# Side-chain swaps in a minibinder for a MADF domain-containing protein

The target is a MADF domain-containing protein from Endopterygota.

Target sequence: MMWSGEQLLELISLYQENPVIWDPKNPHYFKKNLKNDAWSNIAHSLERDVEECKNKMISLLASHRREKGKVKKSHSSGRGGDETYKSTWFAYKALAFLGDRNNPRKRRNTEVTALN

Starting minibinder: PPLSPGERERDSRLRFRIMHLYLTALSLIYYHPSEEAPRLFARYRRRIRAREEPRQLAAELIRDLRRLFARHGLGAEIEEAVREIFSQ

Folding the sequences together gives this model.
């Protein structure tokens, strides 16, 4: 039920280790059975329900999108570096591996679709 | 002897910082070609899961990440990460 910071980082680590879930360049990205297998392994490692792990990860990814948006808006406001928004959320940098999945094979959307 | 509540809290914060640095470093180097990086990160993942003594683990992780990142021209990036995560 409750997630410690350490447990959240463990979830992020396990998620990162399974690019089938999150990396559109993974050769199996569109194979739902392989995504389901990866989630089962993540949930087993955490000794938690699959749905609980998926829902927590959805929440983390949504928070990451919001933080990234704040950083982006702070740059587009024409303000200098001393007024640039800097995220203090612990998971922001831990999730930085997601950012490059858009480049230069750039896509407008970095949304999490792995849960479907 | 058993750890005091304060010592347990200190160890817990240090383990959090270790995992935080581990993932941050992994993210920084993820798209750089390296045969060495996957082995280093796999080794430290095992040590973190084994809950090795956190002061020694942190010191060795920082040392090894500095060496790896220097080889890839990422020395400034790892120093910033270490400073941000382990500063008081």
């Amino acid at each position: 039920m409750m997630w410690s910071g350490e447990q959240l980082l463990e979830l992020i680590s396990l998620y990162q280790e399974n690019p089938v879930i999150w990396d559109p360049k993974n050769p199996h990205y569109f194979k739902k059975n392989l995504k389901n297998d990866a989630w089962s392994n993540i949930a087993h490692s955490l000794e938690r329900d699959v749905e609980e792990c998926k829902n927590k990860m959805i929440s983390l990814l949504a928070s990451h999108r919001r933080e990234k948006g704040k950083v982006k808006k702070s740059h587009s406001s024409g303000r200098g570096g001393d007024e640039t928004y800097k995220s203090t959320w612990f998971a922001y940098k831990a999730l930085a591996f997601l950012g490059d999945r858009n480049n230069p094979r750039k896509r407008r959307n970095t949304e999490v679709t792995a849960l479907n | 002897p058993p750890l005091s509540p304060g010592e347990r809290e200190r160890d817990s914060r240090l383990r959090f910082r270790i995992m935080h640095l581990y993932l941050t470093a992994l993210s920084l180097i993820y798209y750089h070609p390296s045969e060495e990086a996957p082995r280093l990160f796999a080794r430290y993942r095992r040590r973190i899961r084994a809950r090795e003594e956190p002061r020694q683990l942190a010191a060795e992780l920082i040392r090894d990440l500095r060496r790896l990142f220097a080889r890839h021209g990422l020395g400034a990036e790892i120093e910033e990460a270490v400073r941000e995560i382990f500063s008081q």

Every structure and outcome here is a computed prediction, not an assay result.

## F to K at position 16, Y to Q at position 30

As far as predicted binding goes, these swaps are highly detrimental. In the starting design, F16 on helix 1 rests against target G5, L9 and F90, and loop residue Y30 against target Q16 and W22. The candidate has no reliable pose. Losing both aromatic rings plausibly removes too much packing surface.

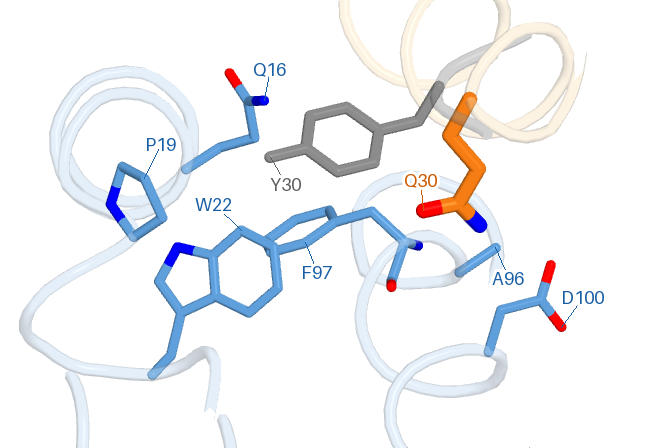
Y to Q at position 30, laid onto the earlier pose near target Q16, W22 and F97, with the old side chain gray, the new one orange and target residues blue. Throughout, dashed lines are the polar contacts of just the one model drawn; the text goes by what most predictions agree on, which may be fewer bonds.

## S to T at position 27, R to Q at position 51

This candidate behaves as a severely compromised binder in the model, which cannot place it with confidence. Binder S27, on helix 1, hydrogen-bonds to the backbone of target A94 and F97, where threonine's extra methyl may not fit. Glutamine also removes the charge that pairs loop residue R51 with target E6, so either swap could be responsible.

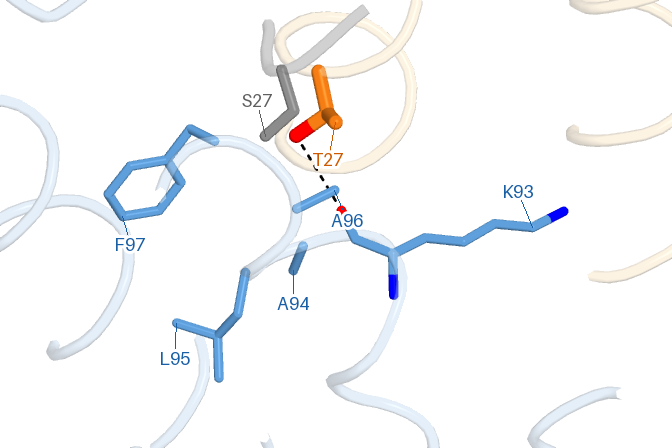
S to T at position 27, beside target K93 through F97.

## D to E at position 11, L to K at position 26

The calculations indicate that these swaps strongly favor complex formation. On helix 1, lysine keeps leucine's packing against target Q16 and adds a salt bridge to target E17, in a shifted pose. Its long hydrocarbon stem and charged tip suit both jobs. Position 11 makes no lasting contact either way, so K26 is the likelier cause. Both swaps enter the running best.

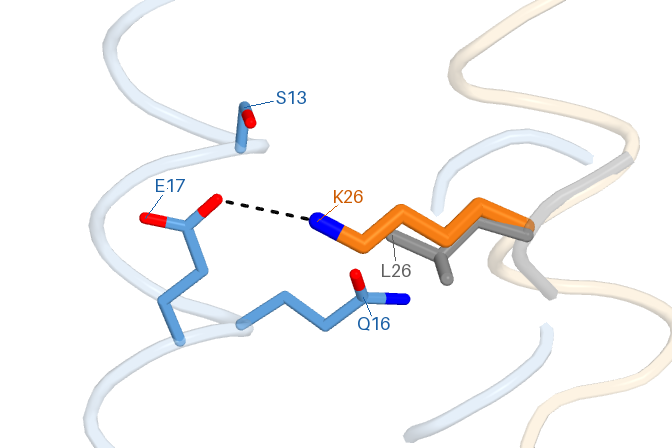
L to K at position 26, with target S13, Q16 and E17.

## Y to E at position 30, H to R at position 32

For predicted binding, this pair is very harmful. Binder Y30 lies against target Q16, W22 and F97, whereas glutamate only grazes Q16, and the pose shifts. A short, charged side chain seems a poor match for this aromatic patch. Loop position 32 has no stable contact before or after.

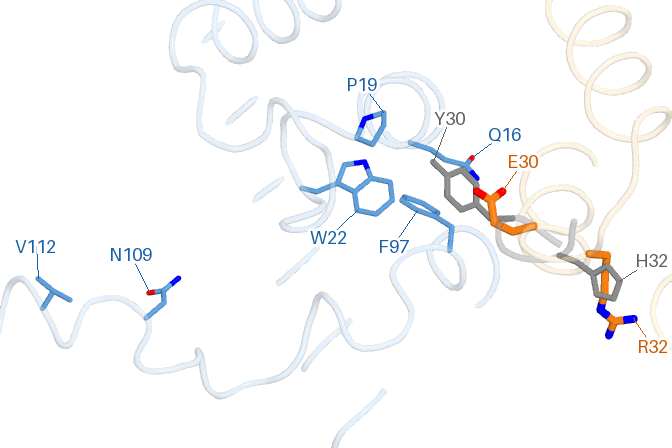
Y to E at position 30 and H to R at position 32, near target Q16, W22 and F97.

## Y to W at position 30, E to A at position 80

The modelled candidate is a weaker binder than the running best. Tryptophan keeps tyrosine's target partners, although the pose moves. Alanine on helix 4 gives up the salt bridges from E80 to target K86 and K93. That is the more visible loss, but the larger ring may also contribute.

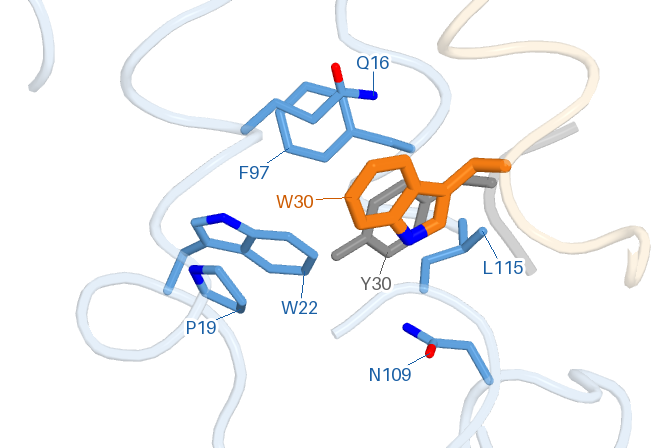
Y to W at position 30, with target Q16, W22 and F97.

## K to L at position 26, R to H at position 83

These swaps are calculated to disfavor complex formation. Leucine still touches target Q16 but cannot pair with target E17, and the pose shifts. Position 83, on helix 4, has no persistent contact either way. The result supports a role for the positive charge at 26 without isolating it.

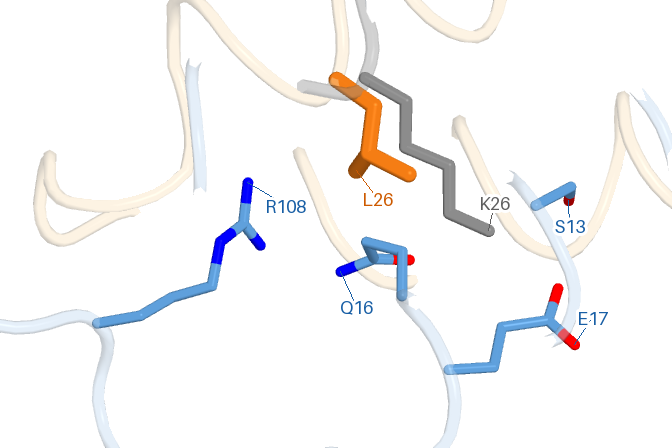
K to L at position 26, with target S13, Q16 and E17.

## S to T at position 27, R to L at position 83

Where predicted binding is concerned, these swaps are severely detrimental. In the running best, S27 hydrogen-bonds to the backbone of target K93, A94, A96 and F97, while R83 has no steady partner. Threonine again accompanies the loss of any dependable pose, now with a different companion swap, which suggests too little room for a branched side chain.

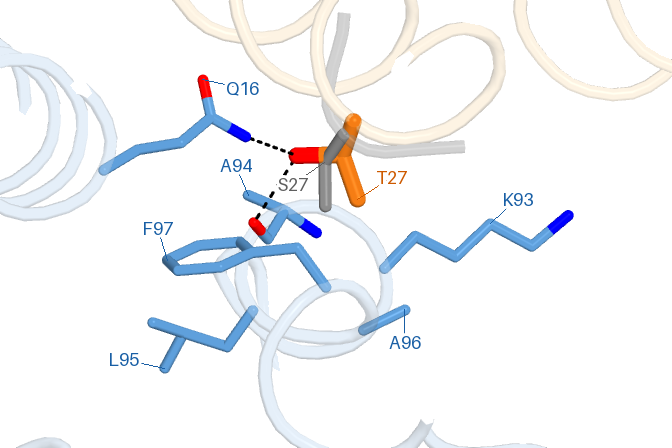
S to T at position 27, near target Q16 and K93 through F97.

## Y to E at position 31, E to F at position 77

This candidate behaves as a compromised binder in the prediction. Loop residue Y31 lies against target F97 and hydrogen-bonds to its backbone. Glutamate trades this for a salt bridge to target R101, apparently a poor exchange. Position 77, on helix 4, gains no contact, and binder E80 loses hold of target K93.

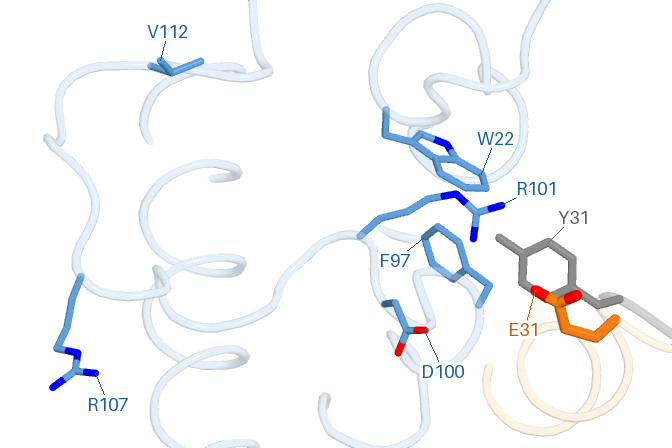
Y to E at position 31, with target F97 and R101.

## H to F at position 72, E to Q at position 77

The calculations find these swaps neutral toward complex formation. Neither position 72 on helix 3 nor position 77 on helix 4 holds a target contact before or after, which probably explains the tolerance. The running best stays unchanged.

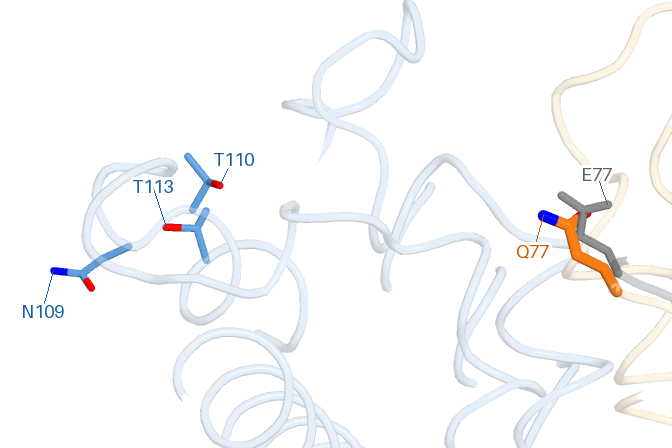
E to Q at position 77, with target N109, T110 and T113.

## L to I at position 28, E to Q at position 80

In terms of predicted binding, this pair is detrimental. Glutamine has glutamate's size without its charge, and the salt bridges to target K86 and K93 dwindle to a brush with K93. On helix 1, position 28 loses only faint contact with target K93 and A96, so the missing charge is the likelier explanation.

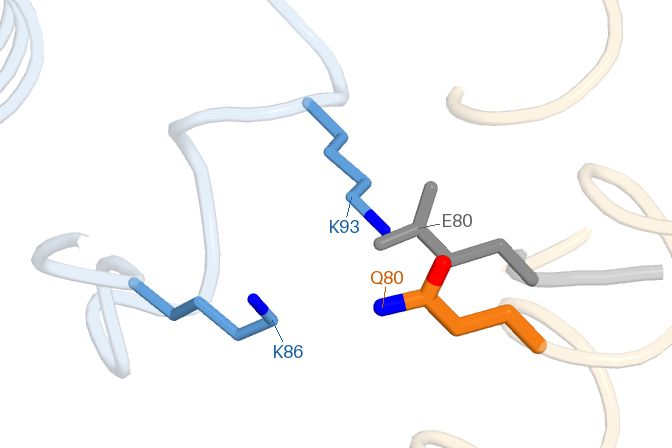
E to Q at position 80, with target K86 and K93.

## H to N at position 32, E to K at position 80

The model makes this candidate a much poorer binder. Position 32 still has no steady partner, while lysine at 80 replaces the salt bridges with a positive charge close to target K93. Repulsion would explain why this candidate suffers more than those with an uncharged residue at 80.

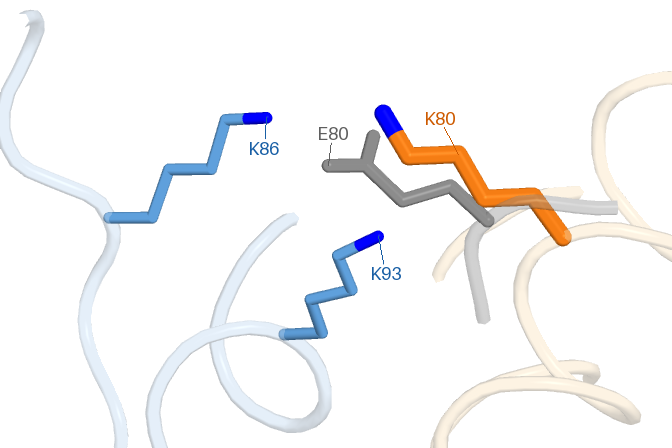
E to K at position 80, with target K86 and K93.

## F to H at position 16, L to N at position 74

According to the calculations, these swaps disfavor complex formation. Binder F16 covers target G5, E6 and L9; the smaller, more polar histidine retains only G5 and L9. Position 74 makes no target contact, but asparagine could destabilize helix 4, so the cause remains uncertain.

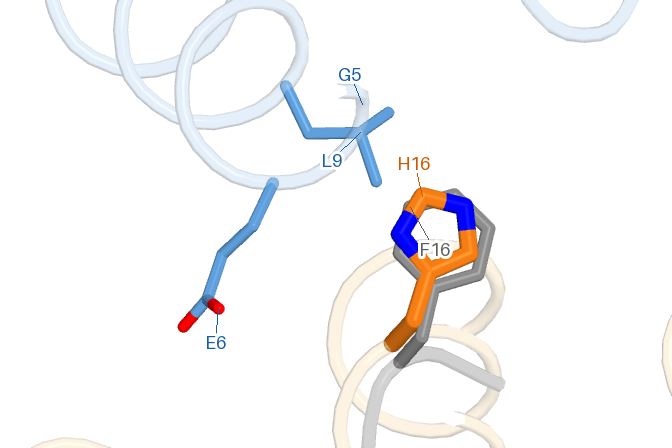
F to H at position 16, with target G5, E6 and L9.

## L to W at position 28, Y to M at position 30

As far as predicted binding goes, these swaps do major harm. Tryptophan turns a faint contact with target K93 into packing, but methionine keeps only target F97, losing Q16 and W22, and the pose shifts. A flexible chain probably cannot replace a broad ring, though bulk at 28 may also interfere.

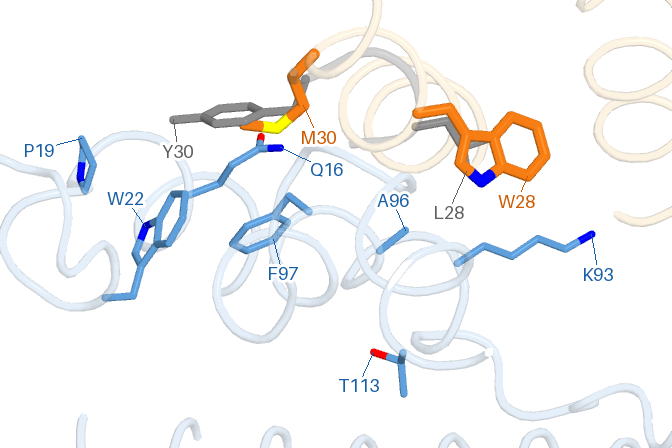
Y to M at position 30 and L to W at position 28, with target Q16, W22, K93 and F97.

## T to L at position 24, E to R at position 84

This candidate is predicted to be a badly compromised binder. Position 24, on helix 1, leans on target K93 with either side chain. On helix 4, E84 only skims K93, but arginine brings a like charge close to it. The pose shifts, and binder S27 loses some backbone hydrogen bonds. Repulsion, leucine's bulk or both may be responsible.

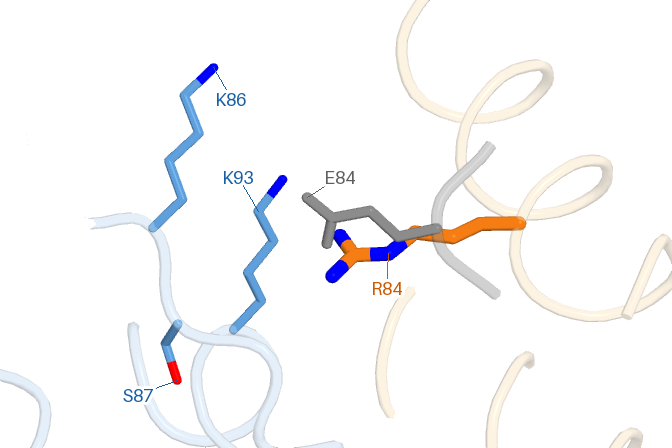
E to R at position 84, with target K86, S87 and K93.

## L to V at position 23, H to Y at position 32

The calculations indicate that these swaps favor complex formation. Valine on helix 1 keeps leucine's contacts with target L9, I12 and S13 while giving up A94, and binder K26 gains hydrogen bonds to target S13 and Q16. A smaller side chain may let the helix settle better. Y32 makes no steady contact, so the contacts cannot explain any share it has. Both swaps join the running best.

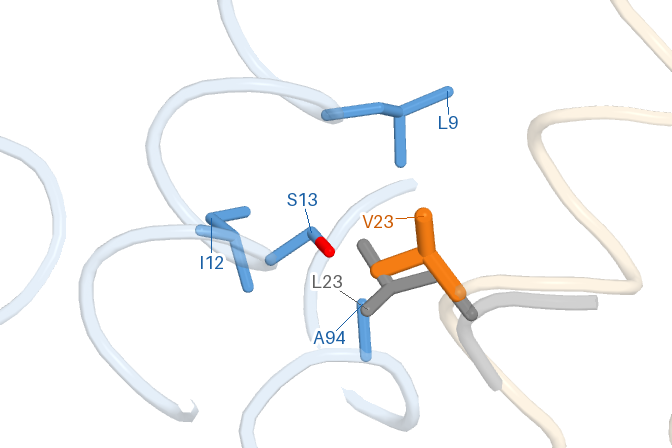
L to V at position 23, with target L9, I12, S13 and A94.

## T to V at position 24, K to R at position 26

For predicted binding, this pair is neutral. Valine keeps target K93 and adds A94, while arginine preserves the salt bridge to target E17 and hydrogen-bonds to target S13 and Q16. Binder V23 regains target A94 but loses I12 and S13. Similar shape at 24 and equal charge at 26 seem sufficient, and neither swap is kept.

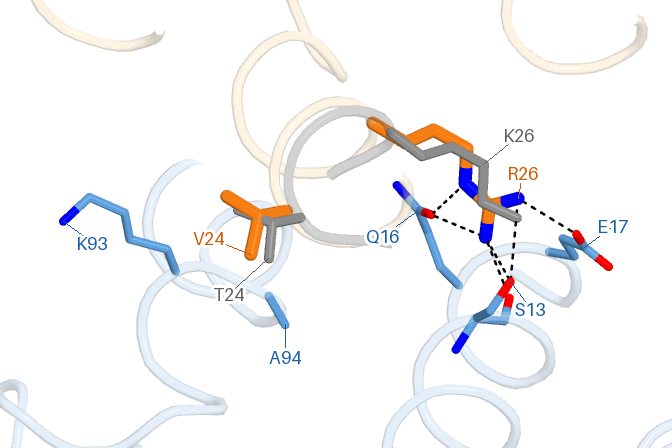
K to R at position 26 and T to V at position 24, with target S13, Q16, E17, K93 and A94.

## Y to W at position 31, E to L at position 84

In the model, this candidate binds about as well as the running best. Tryptophan keeps tyrosine's packing and backbone hydrogen bond with target F97, and also reaches target W22, D100, R101 and R107. Leucine replaces a salt bridge to target K93 with packing. The swaps may offset each other, or each may matter little; neither is kept.

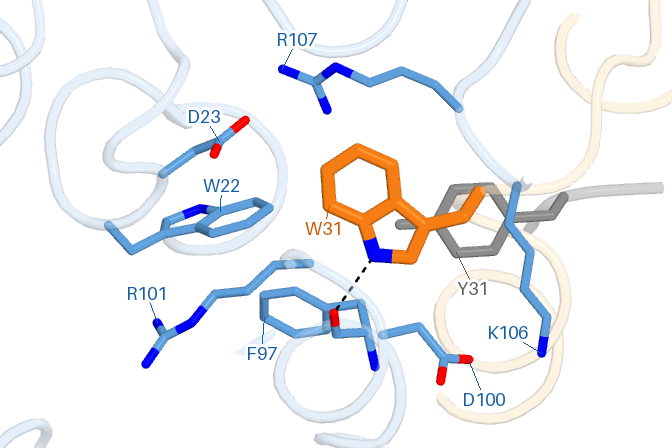
Y to W at position 31, with target W22, F97, D100, R101 and R107.

## The overall best design

The best design carries D to E at position 11, L to V at position 23, L to K at position 26 and H to Y at position 32. It is predicted to bind far better than the start, with a confidently modelled interface.

Final sequence: PPLSPGERERESRLRFRIMHLYVTAKSLIYYYPSEEAPRLFARYRRRIRAREEPRQLAAELIRDLRRLFARHGLGAEIEEAVREIFSQ

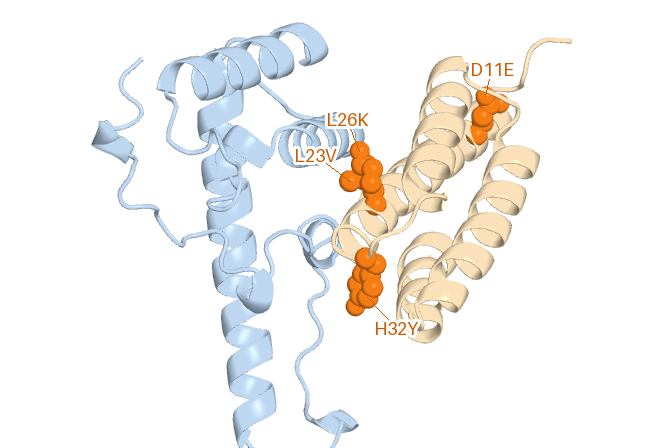
The final complex, with the target pale blue, the binder pale orange and side chains that differ from the start as orange spheres.

## What this target wants from a binder

Because swaps come in pairs, these preferences are inferences. Along binder helix 1, the predictions favor phenylalanine at 16 and compact valine at 23, both against target L9, where the unvaried M19 and H20 also sit. They favor lysine or arginine at 26 for target E17, and serine at 27 for the target backbone from K93 to F97.

In the following loop, they favor tyrosine at 30 against target Q16, W22 and F97, and tyrosine or tryptophan at 31 against F97. On helix 4, they favor glutamate at 80 for target K86 and K93, while 84 appears to accept glutamate or leucine.

The predictions argue against polar replacements at 16, threonine at 27, losing the rings at 30 or 31, neutralizing 80, and above all placing a positive charge at 80 or 84 beside target K93.